Researcher: The target is coiled-coil-helix-coiled-coil-helix domain-containing protein 7 from Cucujiformia, possibly just one domain of it. Our binder is an antibody Fv.

Target: MLNNEASVKKQKMHDREAEEKNPCLKESNLTSKCFNDNDFDKSKCTVEIENYKLCKSFWFEVQKDRRRRGIKPFMPVLEERDSIKKEFFKKVHG

Starting design: VH: QVQLQQPGAELVKPGASVKLSCKASGYIFFETIFNWVKQRPGQGLEWIGNVATEGGETNYNEKFKNKATLTVDTSSSTAYMQLSSLTSDDSAFYYCVRAFVLGIFYWGQGTLVTVSA VL: EIVMTQAAPSVPVTPGESVSISCRSSKSLKDFFGFISLNWFLQRPGQSPQLLIYRASNRFSGVPDRFSGSGSETAFTLRTSRVEAEDVGVYYCMQHKEKPRTFGSGTKLELK

A model of the two together, with the target as the first chain:
């Protein structure tokens, strides 16, 4: 009982720390899941692969812009990430 | 694995309407934008318009504003295009194209619409 | 609306040759983040178009490395080295900087 609660709490803290370090953790995990589900046949996971690449490219450009403007932290905190994604989408989509 | 599923063909009569479907699968980092593109056999590509899954916002090519109506059902991840008042000029392949904001466009196999008396 | 021009309607080629296909836009395709909103598609006979190059120079997943894209703002080039039979088809450029999205008229790659 107590070990199960402590284990769950420790896992949640680890997951939050992983998300802070890797803004594309969800996209990476989805790609890995697709590979595992399809015997590592990349041709069945093209969308997941490109989605992961898209995520990495996006956050690279966001960090580059924030460095240029002196806005710290250069990688936005978890709470800001969804709004930054939506704002970029609105600007590009129009 | 199929990422965009479109019916292969539709046979319709002049003056009628047809509603074409495009079902998408999988998670996308940005909101999905469904574009529709017309291609008459042996001819080039014409952009009809697009629809975003969030909010259902649409943009139309002026040429198709009175021909096409674009909608989306977010619960099923399915985009629709209704073509109205069909004529022989509407006989074409109609592609749905899933767009990502950073320039990735993934094409469906297309639906061949044939307008015949 | 942005006009996309592919001046060559066809390019005859011998297998193993290198070829370049050109596309011009009537307006700069550089977007807010400095990305170039220019795509290249290949439509093989009897098939739907497929993405080859996005943002002018980025090869899509699964596209052979013999394909490359280059260019800036208004002038763009798709290159393929050591042409193979499966490279036959119509190549379209497309801009997605502004609405309506517009395509070039296509350049057909044909075997001599």

Where does it sit?

Modeller: On a helical surface, where the target's hydrophobic L54, F58, F88 and F89 lie among polar residues such as N51, E61 and K85. Numbering is sequential along each chain, not by an antibody scheme. Every structure and binding outcome here is a prediction, with no measured affinity behind it.

Researcher: With the start as our reference, what does heavy-chain L102Y + light-chain S61T do?

Modeller: Predicted affinity stays about level. Heavy-chain L102, in CDR3, lies against the target's L54, S57, F58 and F88, and light-chain S61, in CDR2, hydrogen-bonds to target E50. The variant's placement is too uncertain to say what replaces these contacts.

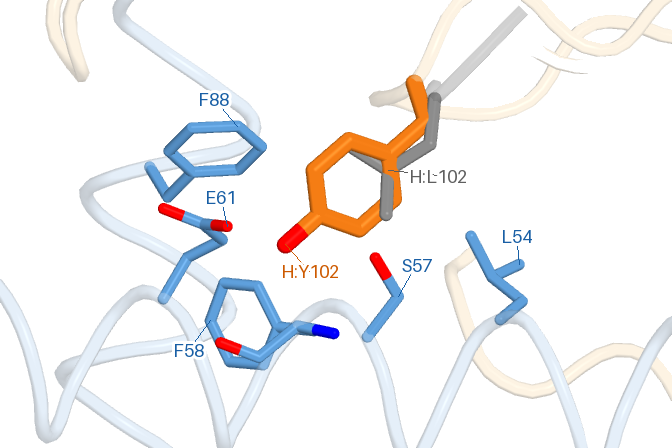
Heavy-chain L102Y near target L54, S57, F58 and F88, with the old side chain gray, the new one orange and target residues blue. Only one of the repeated predictions is pictured each time, with dashes for its possible hydrogen bonds; only those that persist from model to model count as bonds in the text.

Researcher: And heavy-chain F29M + L102V?

Modeller: It is predicted to bind about as tightly. In CDR1, methionine keeps the backbone hydrogen bond to target N51 but loses E27 and L54. The shorter valine only grazes L54. Light-chain R101 gains a bond to the target's H93 backbone, which may compensate.

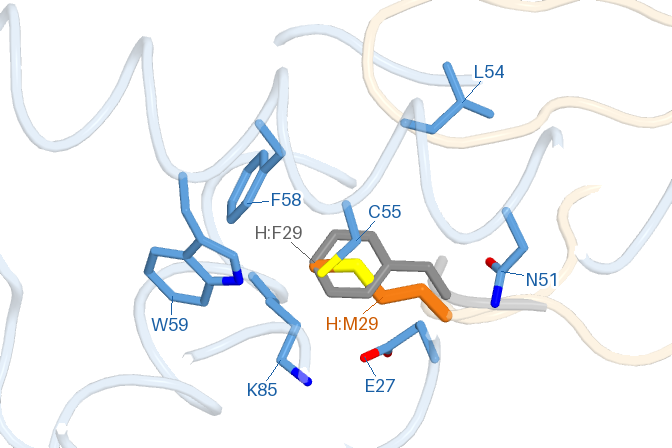
Heavy-chain F29M with target N51, C55, F58 and W59.

Researcher: What about heavy-chain N59D + light-chain R55F?

Modeller: There is no real change in predicted affinity. Both are CDR2 positions: the asparagine has no lasting target contact, and the arginine just brushes target S57. The new arrangement is unreliable.

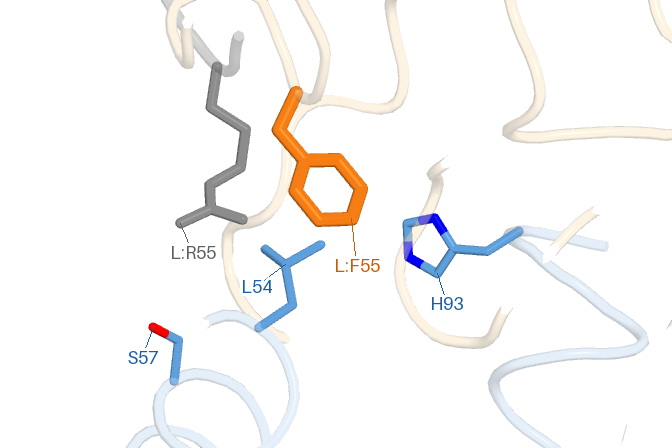
Light-chain R55F with target L54, S57 and H93.

Researcher: Take light-chain F33H + R101Y.

Modeller: Predicted affinity increases, and this becomes the reference. In CDR1, histidine trades phenylalanine's contact with target F88 for a hydrogen bond to D65. In CDR3, tyrosine bonds to the target's G94 backbone, where arginine had no stable partner. Heavy-chain F100 and F105 also reach target H93. Gripping the target's C-terminal tail plausibly helps, but neither swap can be credited alone.

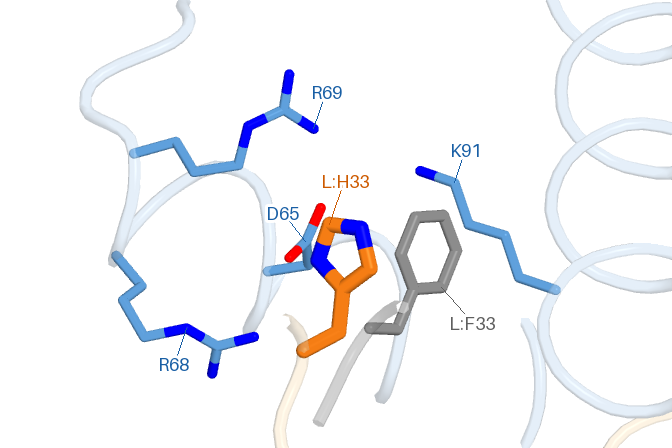
Light-chain F33H with target D65, R68, R69 and K91, the old binder laid onto the new pose.

Researcher: How does heavy-chain I33R + F105R compare?

Modeller: Predicted binding is much the same. The CDR1 arginine keeps target F89 and adds G94, while the CDR3 arginine gives up the ring's contact with H93. Gains and losses around the tail may cancel.

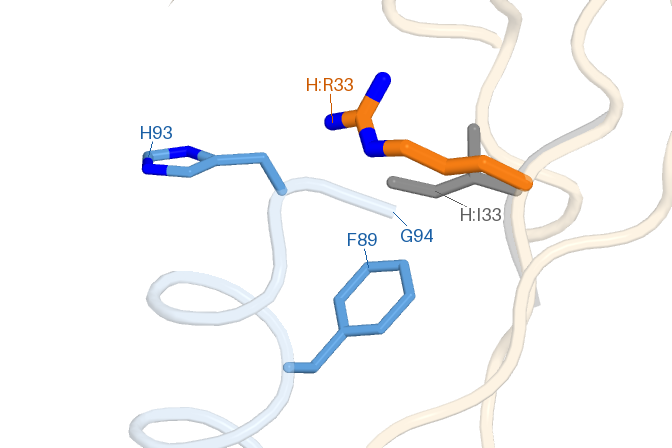
Heavy-chain I33R with target F89, H93 and G94.

Researcher: And heavy-chain I33Y + light-chain R55Y?

Modeller: That pair is predicted to bind more weakly. In the reference, the isoleucine touches target F89, and the arginine now forms a salt bridge with E61. Tyrosine cannot supply that charge, a possible cause, though the swaps come together and the variant's pose is doubtful.

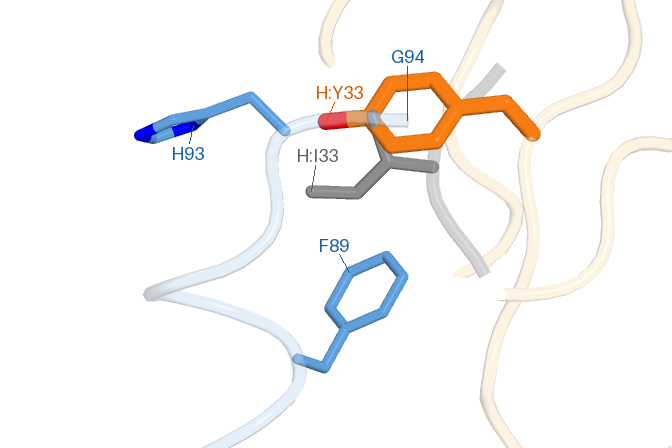
Heavy-chain I33Y with target F89, H93 and G94.

Researcher: What does light-chain F60L do?

Modeller: It leaves predicted affinity essentially unchanged. Either side chain at this CDR2 position only skims target E50, so little seems to depend on it.

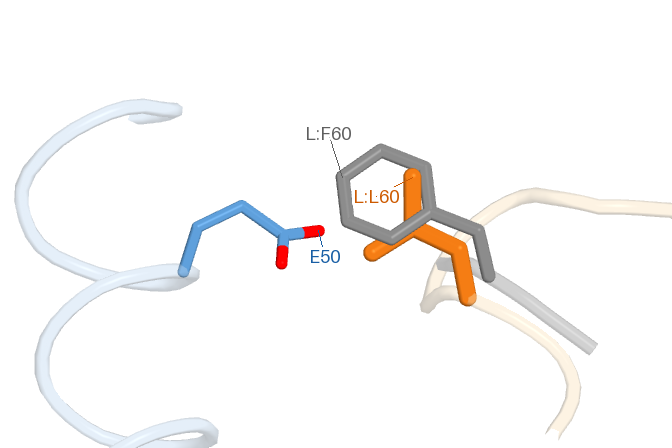
Light-chain F60L beside target E50.

Researcher: Heavy-chain F30L + light-chain S61G?

Modeller: Predicted affinity holds roughly steady. The CDR1 leucine keeps target F58 and K85 but misses F89, and glycine drops serine's hydrogen bond to E50. Neither lost contact appears essential.

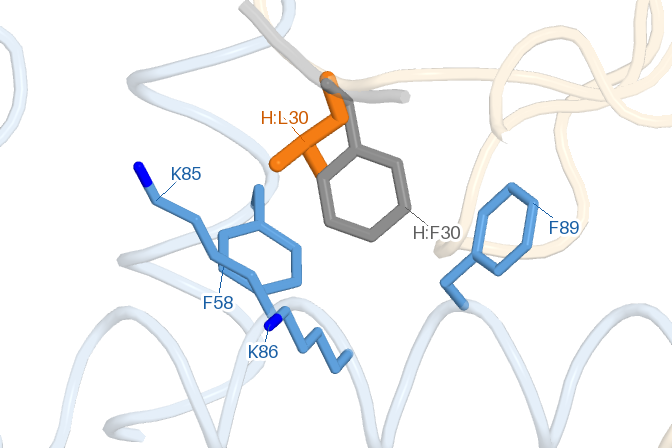
Heavy-chain F30L with target F58, K85, K86 and F89.

Researcher: Consider heavy-chain A52I + F100D.

Modeller: This is predicted to bind more tightly, so both swaps enter the reference. In CDR2, isoleucine just reaches target F89, which alanine does not. In CDR3, aspartate loses the ring's contact with L54 but keeps the backbone bond to H93. Heavy-chain E31 and I33 gain contacts with target F89 and H93 respectively. A closer fit there may explain it, though the swaps' shares are unknown.

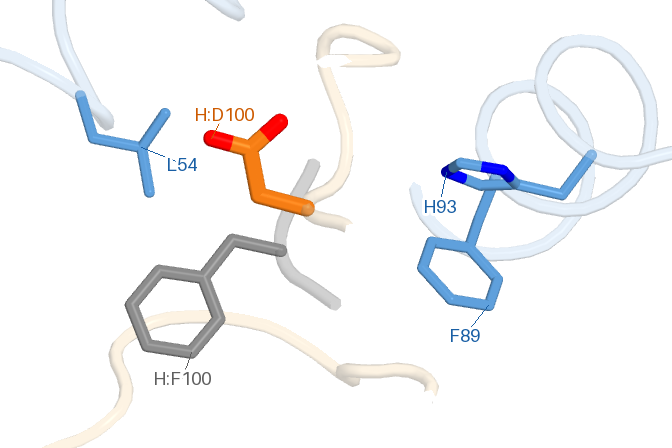
Heavy-chain F100D with target L54, F89 and H93.

Researcher: What comes of heavy-chain E31Y + F105L?

Modeller: Predicted affinity decreases. The CDR1 tyrosine adds target K85 to its F89 contact, but leucine lets go of H93, and heavy-chain F29 loses its backbone bond to target N51. Those losses may outweigh the gain.

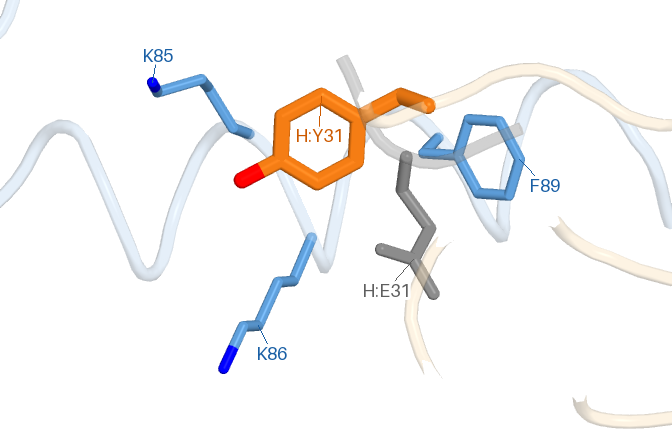
Heavy-chain E31Y with target K85, K86 and F89.

Researcher: And heavy-chain V101I?

Modeller: Predicted affinity increases greatly, making this the reference. This CDR3 valine sits against target F58 and F89; isoleucine keeps both and reaches K85. Its extra carbon probably fills the space between these rings and the lysine's nonpolar stem. Heavy-chain Y27 also gains a backbone bond to target N51.

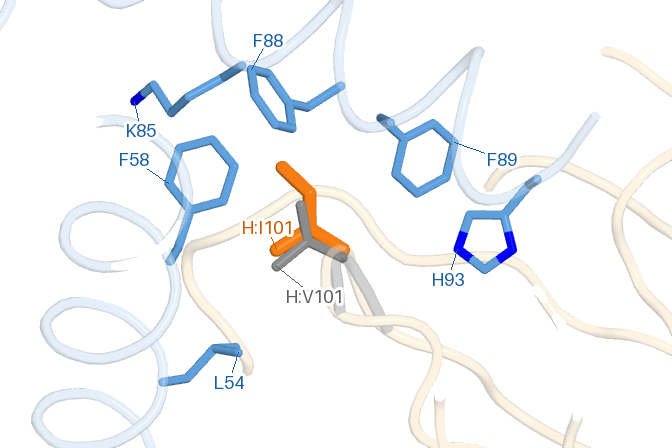
Heavy-chain V101I with target L54, F58, K85, F88 and F89.

Researcher: How about heavy-chain G103P + light-chain F35G?

Modeller: The pair is predicted to bind far more weakly. The CDR3 proline rests on target H93, which glycine hardly meets, but removing the light-chain CDR1 ring abandons target E61, F88 and V92. That gap is a likely cost, although proline may also strain its loop.

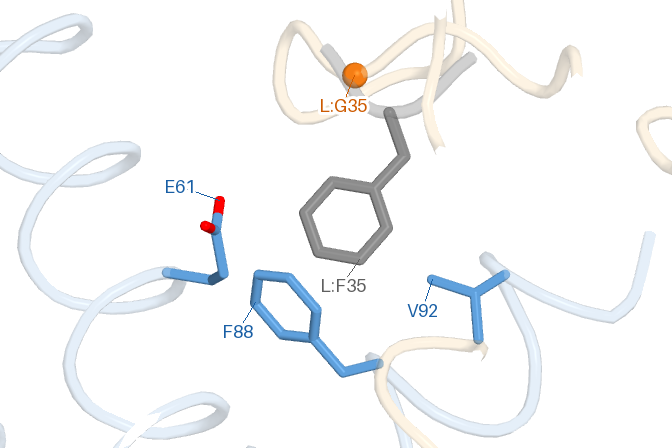
Light-chain F35G with target E61, F88 and V92.

Researcher: What happens with light-chain H33I?

Modeller: Predicted affinity decreases sharply. Isoleucine keeps histidine's contacts with target F88 and K91 and adds a backbone bond to R68, but cannot hydrogen-bond to D65. Light-chain K99 and Y101 also lose their bonds to target H93. This spot seems to suit a polar ring.

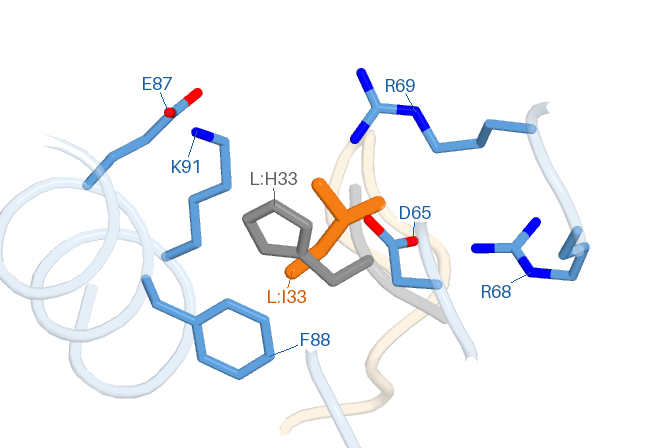
Light-chain H33I with target D65, R68, F88 and K91.

Researcher: And heavy-chain L102F?

Modeller: Much weaker binding is predicted. Phenylalanine keeps target L54, S57 and F58 and adds F88, yet light-chain H33 loses target D65. The ring may displace the neighbouring loop. Bulk alone is not a full explanation, since tyrosine here made little difference in an earlier, paired step.

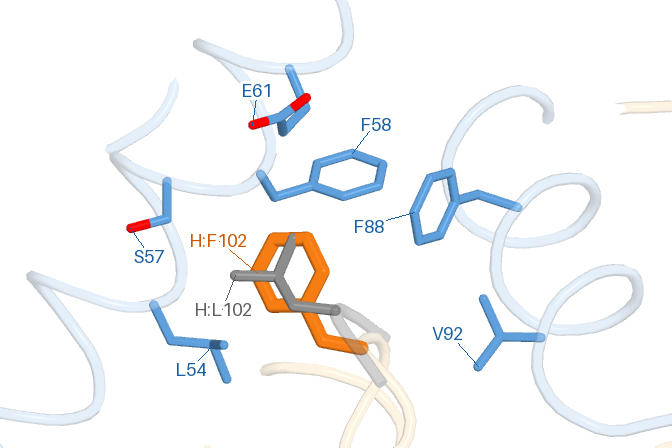
Heavy-chain L102F with target L54, S57, F58 and F88.

Researcher: What about heavy-chain Y27Q?

Modeller: It is predicted to bind more weakly. This CDR1 tyrosine lies on target V47 and N51 and hydrogen-bonds to E48 and N51. Glutamine makes only glancing contact with V47, suggesting that the ring's broad face matters.

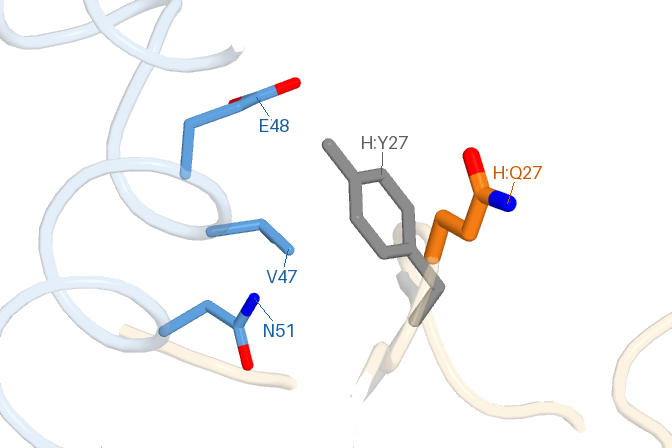
Heavy-chain Y27Q with target V47, E48 and N51.

Researcher: How does light-chain H96Y fare?

Modeller: Predicted affinity decreases. This CDR3 histidine touches target V92 and hydrogen-bonds to its backbone. Tyrosine keeps the touch and the backbone-to-backbone bond with G94, and adds H93, but loses the V92 bond, perhaps because its hydroxyl lies too far out. Light-chain H33's bond to target D65 goes too.

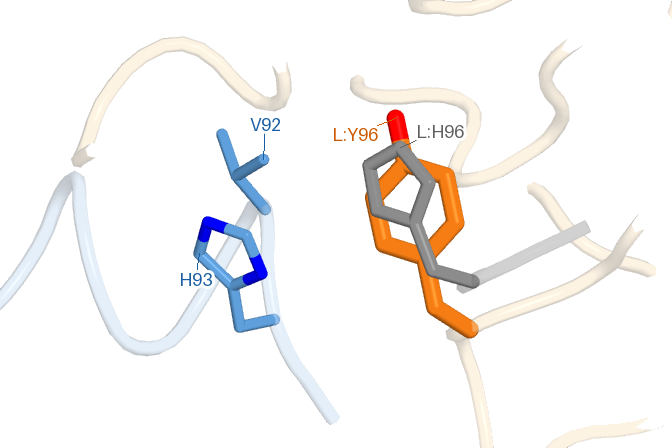
Light-chain H96Y with target V92 and H93.

Researcher: And light-chain H96I?

Modeller: Here the decrease in predicted affinity is large. Isoleucine retains only the backbone bond to target G94. Losing both the contact and the hydrogen bond with V92 could explain why it falls further than tyrosine.

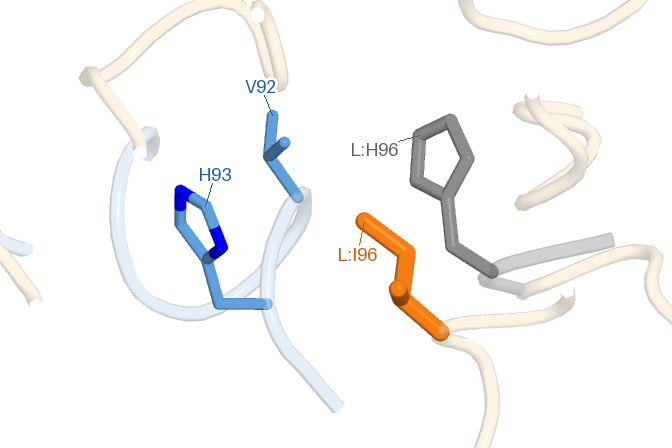
Light-chain H96I with target V92 and H93.

Researcher: Which design comes out best overall?

Modeller: The one carrying heavy-chain A52I + F100D + V101I and light-chain F33H + R101Y. It is predicted to bind far more tightly than the start, with a confidently modelled interface.

Final design: VH: QVQLQQPGAELVKPGASVKLSCKASGYIFFETIFNWVKQRPGQGLEWIGNVITEGGETNYNEKFKNKATLTVDTSSSTAYMQLSSLTSDDSAFYYCVRADILGIFYWGQGTLVTVSA VL: EIVMTQAAPSVPVTPGESVSISCRSSKSLKDFHGFISLNWFLQRPGQSPQLLIYRASNRFSGVPDRFSGSGSETAFTLRTSRVEAEDVGVYYCMQHKEKPYTFGSGTKLELK

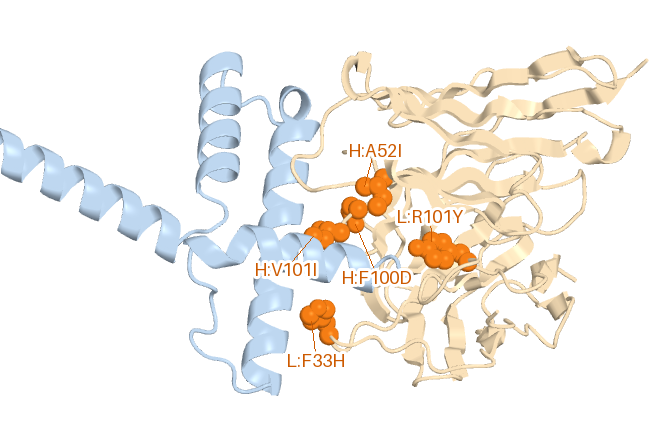
The final complex, target pale blue and binder pale orange, with side chains that differ from the start as orange spheres.

Researcher: So what does this target want from a binder?

Modeller: The predictions favor a snug hydrophobic centre with polar anchors around it. Heavy-chain I101 and L102 supply aliphatic side chains for the target's L54, F58 and F89, alongside heavy-chain F30. Aromatic rings suit heavy-chain 27, by target V47 and N51, and probably light-chain 35, over F88 and V92.

For anchors, they favor light-chain H33 and H96, hydrogen-bonding to target D65 and the V92 backbone. Light-chain R55 pairs with target E61, while light-chain K99 and Y101 hold the backbone of the tail at H93 and G94.

They argue against replacing either histidine with isoleucine, tyrosine at light-chain 96, phenylalanine at heavy-chain 102, glutamine at heavy-chain 27, and heavy-chain G103P combined with light-chain F35G. An added contact tends not to pay when a polar anchor is lost with it.